The starting design is a 71-residue helical minibinder, modelled with its second and third helices lying across the strands of its target, the ATP synthase epsilon chain from Bifidobacteriaceae.

Target sequence: MADSDKSVMKVDIAASDRPIWSGEATYVVVPATNGAMGILPDHEPILSLLTEGKLVVTEPSGNKHSFLVRDGFVSFDSNTVTVAVEHSSQEEYGFPEEADGSPKGKA

Starting design: NKEEIEKEYEYYKEQIKEILEKYKKLKNNEPFKFAKKFFEKVVKYGKPDDPNAVFQLKILLRGFKVLVRLQ

Helix 2 covers target L47, L49, F73 and A84. Helix 3 runs from the target's S16–D17 loop past D12 and T82 to D77 and L47. Every structure and effect on binding described here comes from computation rather than experiment. Each round alters the parent, meaning the best design so far.

## Round 1: Q56Y

Binder Q56 hydrogen-bonds to the backbone of target A15 and S16. What does tyrosine do in its place?

Predicted affinity rises, and this variant becomes the parent. Y56 lies against target A14, A15, S16 and A84 and hydrogen-bonds to the V85 backbone. These small residues probably leave room for a broad ring.

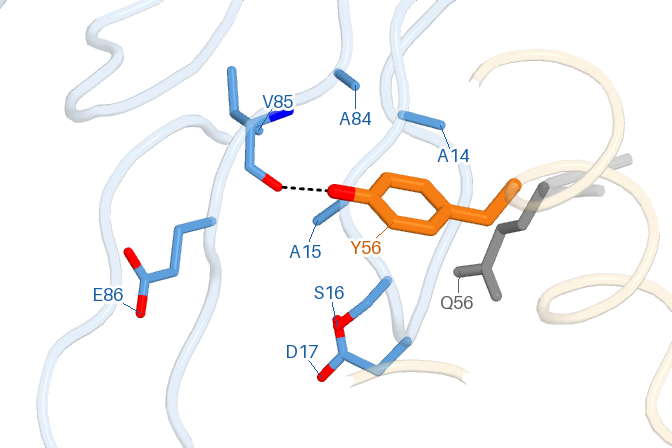
Q56Y near target A14–D17 and A84–E86, with the old side chain gray, the new one orange and target residues blue. In every panel, a dashed line is a polar contact in that particular model; the description keeps to bonds found in a majority of the models.

## Round 2: F38H

Binder F38 touches target G72, F73 and A84–E86. How does a smaller, more polar ring compare?

It makes a poorer predicted binder, so F38 stays. H38 touches only target E86, suggesting that this largely nonpolar patch prefers a hydrophobic partner.

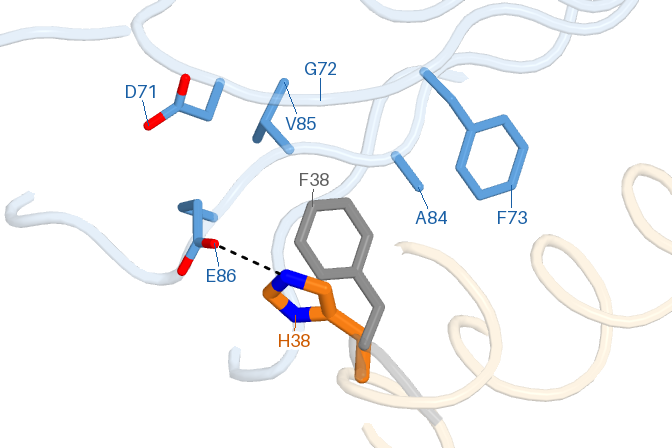
F38H with target D71–F73 and A84–E86.

## Round 3: R62S

Binder R62 forms a salt bridge with target D77 and a hydrogen bond with T80. What happens with serine?

The change is predicted to be neutral, and the parent stands. S62 only grazes target S75 and T82. The arginine's bonds may barely repay the cost of shedding water.

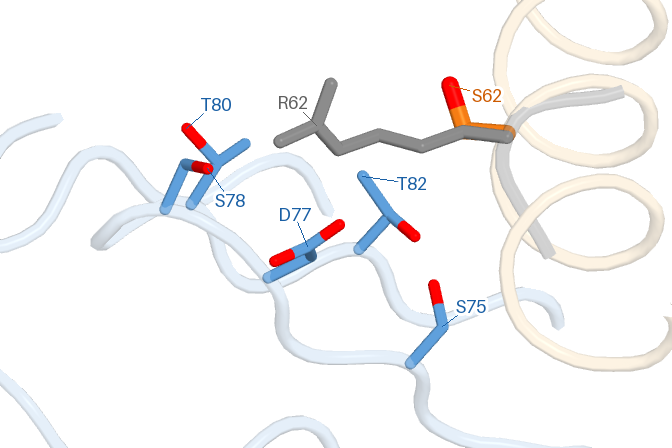
R62S with target S75, D77, T80 and T82.

## Round 4: F34A+R69K

Binder F34 rests on target L49, while R69 pairs with target D77. What comes of alanine and lysine here?

The result is a better predicted binder, and both changes carry forward. K69 keeps the salt bridge, while A34 scarcely reaches L49. The ring appears dispensable, but the contacts do not clearly explain the gain, and neither change can be credited alone.

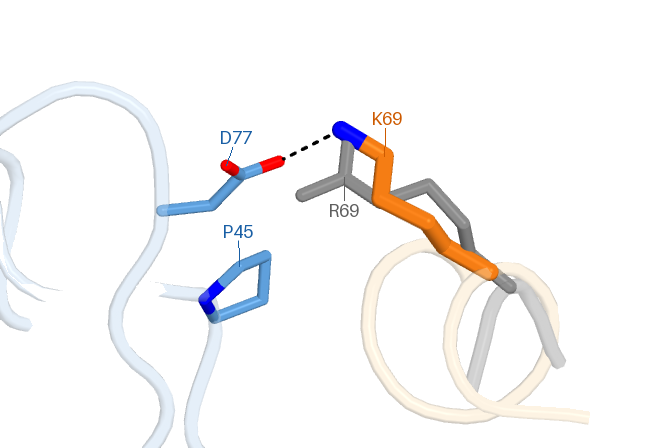
R69K with target P45 and D77.

## Round 5: F55V+V66N

Binder F55 covers target D12, A14 and P19, and V66 meets target L47 and S75. How do valine and asparagine fare?

Predicted affinity falls steeply, and the parent is kept. No reliable bound arrangement emerges, so lost nonpolar contact at either site is only a possible cause.

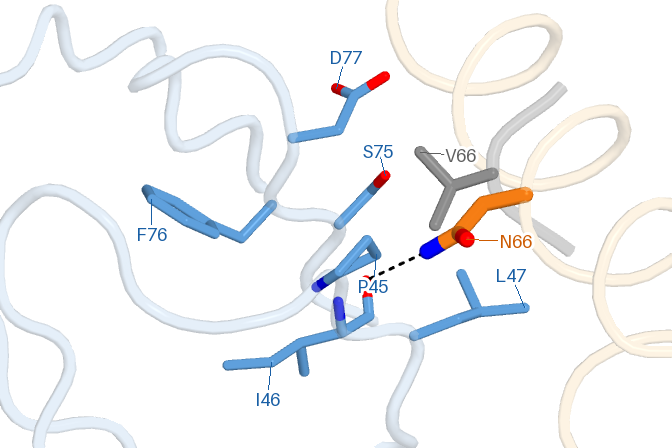
V66N with target P45–L47 and S75–D77.

## Round 6: P31Y+L60D

Binder P31 sits against target L47 and L49, and L60 against target F73. What follows from tyrosine and aspartate?

The pair is predicted to be strongly deleterious and is dropped. The binder cannot be placed with confidence. A charge beside target F73 could be costly, though the tyrosine may also contribute.

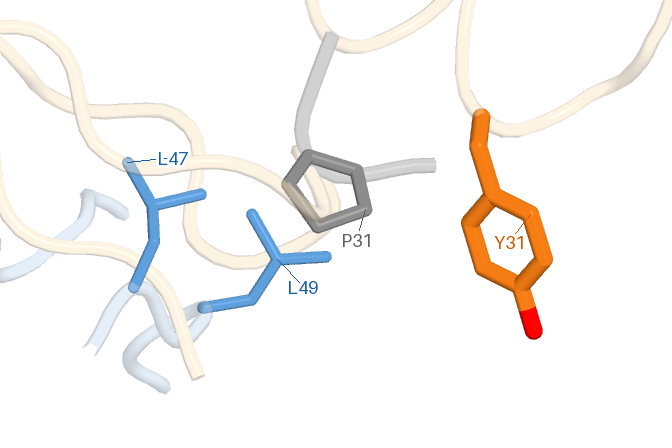
P31Y, laid onto the parent's pose, with target L47 and L49.

## Round 7: V42T

Binder V42 touches target S16. Does swapping a methyl group for a hydroxyl matter?

Predicted affinity rises, and T42 enters the parent. It hardly touches S16, while binder R62 gains a hydrogen bond to target T82. The local contacts offer no clear explanation.

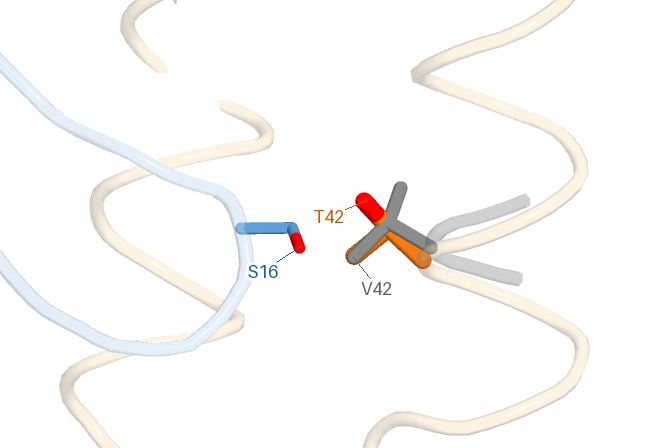
V42T with target S16.

## Round 8: K37R+V66Q

Binder K37 pairs with target E86, and V66 contacts target S75. What do arginine and glutamine bring?

They give a much poorer predicted binder, and neither is kept. R37 preserves the salt bridge, while Q66 touches target D77 and bonds to the F76 backbone. Replacing a compact nonpolar residue at 66 seems the likelier cost, but it is not tested alone.

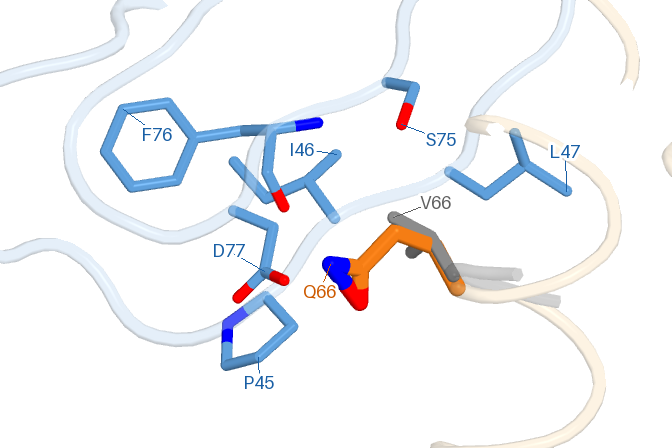
V66Q with target P45–L47 and S75–D77.

## Round 9: Y56I+V66T

Binder Y56 spans target A14–S16, A84 and V85, while V66 meets target S75. How do isoleucine and threonine compare?

Predicted affinity falls sharply, so the parent remains. T66 still touches S75, but I56 trades the tyrosine's contacts for target D17 and R18. Losing the ring plausibly hurts, as may the added polarity at 66.

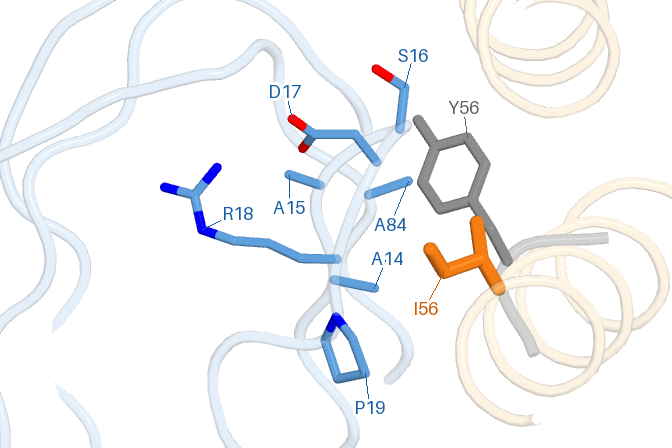
Y56I with target A14–P19 and A84.

## Round 10: N52W+F55K

Binder N52 lies along target D17–P19 and bonds to the D17 backbone, while F55 covers target D12, A14 and P19. What happens with tryptophan and lysine?

This is a far poorer predicted binder and is set aside. W52 loses the backbone bond. K55 bonds to target S22 and pairs with D12, which loses its bridge to binder R62. The new polar contacts apparently cannot replace what the two changes remove.

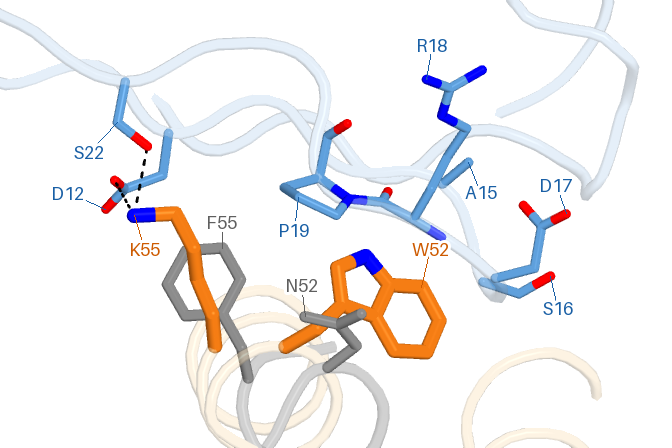
N52W+F55K with target D12, A15–P19 and S22.

## Round 11: P31F

Binder P31 now touches only target L47. What does phenylalanine do here?

It is predicted to be beneficial and joins the parent. F31 reaches both L47 and F73 of the target, probably covering this hydrophobic patch more fully.

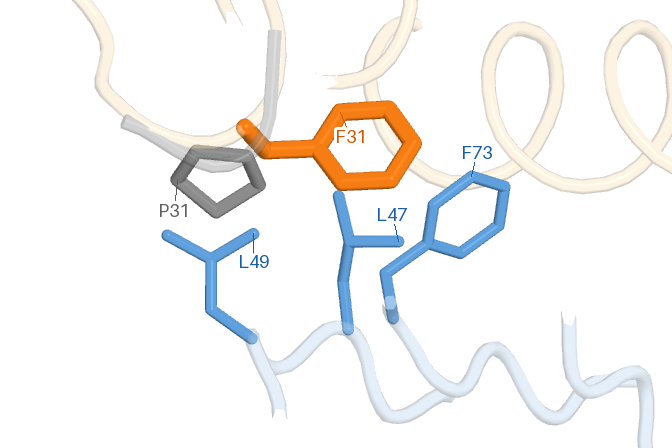
P31F with target L47, L49 and F73.

## Round 12: A35R+G63K

Binder A35 grazes target F73, and G63 lies just within reach of target L47, F73 and S75. What if both become long and positively charged?

Predicted affinity falls a long way, and both changes are discarded. The model gives no dependable complex. Crowding and buried charge are plausible causes.

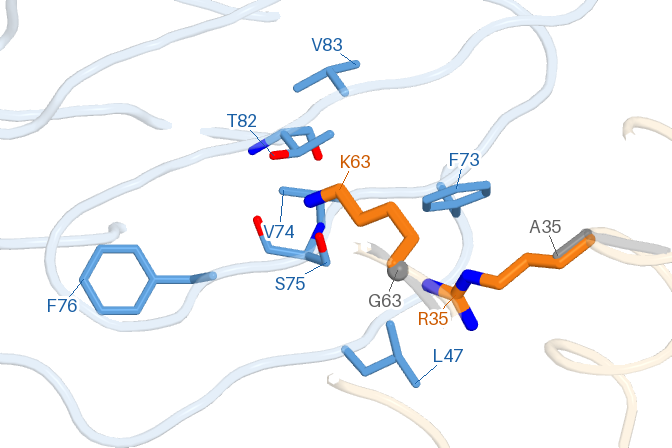
A35R+G63K, laid onto the parent's pose, with target L47, F73–F76, T82 and V83.

## Round 13: F31I+G63Q

Binder F31 contacts target L47 and F73, both of which G63 lightly brushes. How do isoleucine and glutamine fare?

The pair is predicted to be strongly deleterious, leaving the parent in place. I31 exchanges target F73 for L49. Q63 hydrogen-bonds to target F73 and T82, while binder R62 loses its bonds to target D12 and T82. Bulk at 63 may disturb the helix's seating, although the lost ring could matter too.

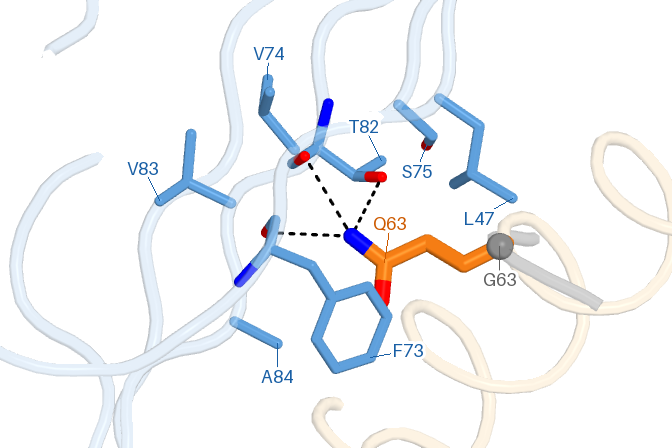
G63Q with target L47, F73–S75 and T82–A84.

## Round 14: R62T

Binder R62 now pairs with target D12 and bonds to T82, close to the positive target K10. What does threonine change?

Predicted affinity holds about level, and R62 is retained. T62 only skims target S75 and T82. Relief from repulsion by K10 may offset the lost bonds.

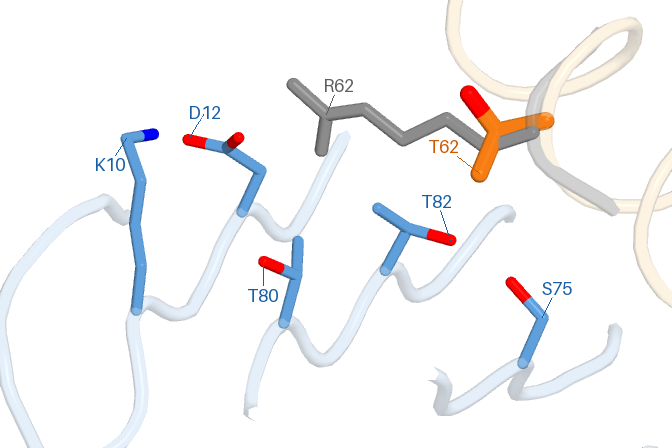
R62T with target K10, D12, S75, T80 and T82.

## Round 15: Y56F+R62Q

Binder Y56 bonds to the target V85 backbone, and R62 to target D12 and T82. What results from phenylalanine and glutamine?

The pair is predicted to be neutral and is not adopted. F56 keeps the ring contacts without the hydrogen bond, and Q62 rests on target T82. This suggests that the ring at 56 matters more than its hydroxyl.

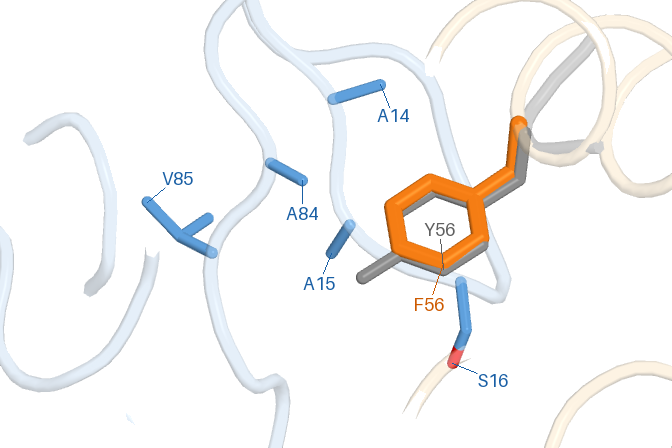
Y56F with target A14–S16, A84 and V85.

## Round 16: T42V+L60A

Binder T42 scarcely meets target S16, while L60 leans on target F73. What happens with valine back at 42 and alanine at 60?

The variant is a better predicted binder, and both changes are kept. V42 regains contact with S16, A60 barely reaches F73, and binder A35 now meets that ring. A smaller residue at 60 may let the helices settle differently, but its effect is not isolated.

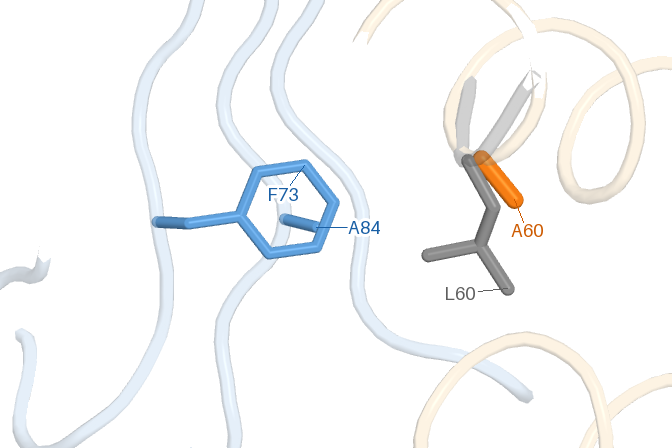
L60A with target F73 and A84.

## What the predictions favor

The best design comes from round 16. It carries P31F+F34A+Q56Y+L60A+R69K and is a far better predicted binder than the start, with a confidently modelled interface.

Final design: NKEEIEKEYEYYKEQIKEILEKYKKLKNNEFFKAAKKFFEKVVKYGKPDDPNAVFYLKIALRGFKVLVKLQ

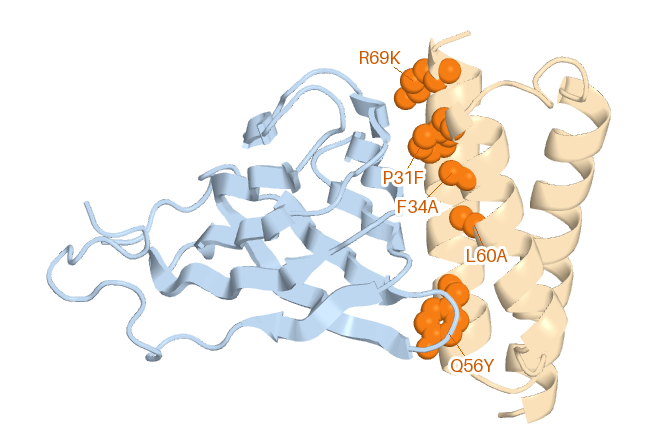
The final complex, with the target pale blue, the binder pale orange and side chains that differ from the start as orange spheres.

The predictions favor aromatic rings at binder positions 31, 38 and 56. F31 covers target L47 and F73, and F38 spans target A15, S16, F73 and A84. Tyrosine, or probably phenylalanine, suits 56, whose ring finally lies along target A14 and S16–P19, bonding to the D17 and R18 backbone instead of V85.

Evidence from paired changes also favors keeping binder F55 and V66, with small residues at 35, 60 and 63. Binder K41 and K69 supply salt bridges to target E86 and D77, though their necessity is untested, while 62 tolerates several uncharged polar residues.

The predictions disfavor histidine at 38 and, less certainly, charges facing target F73, bulk at 63 and polar residues at 66. Additional hydrogen bonds do not by themselves make a better predicted binder against this surface.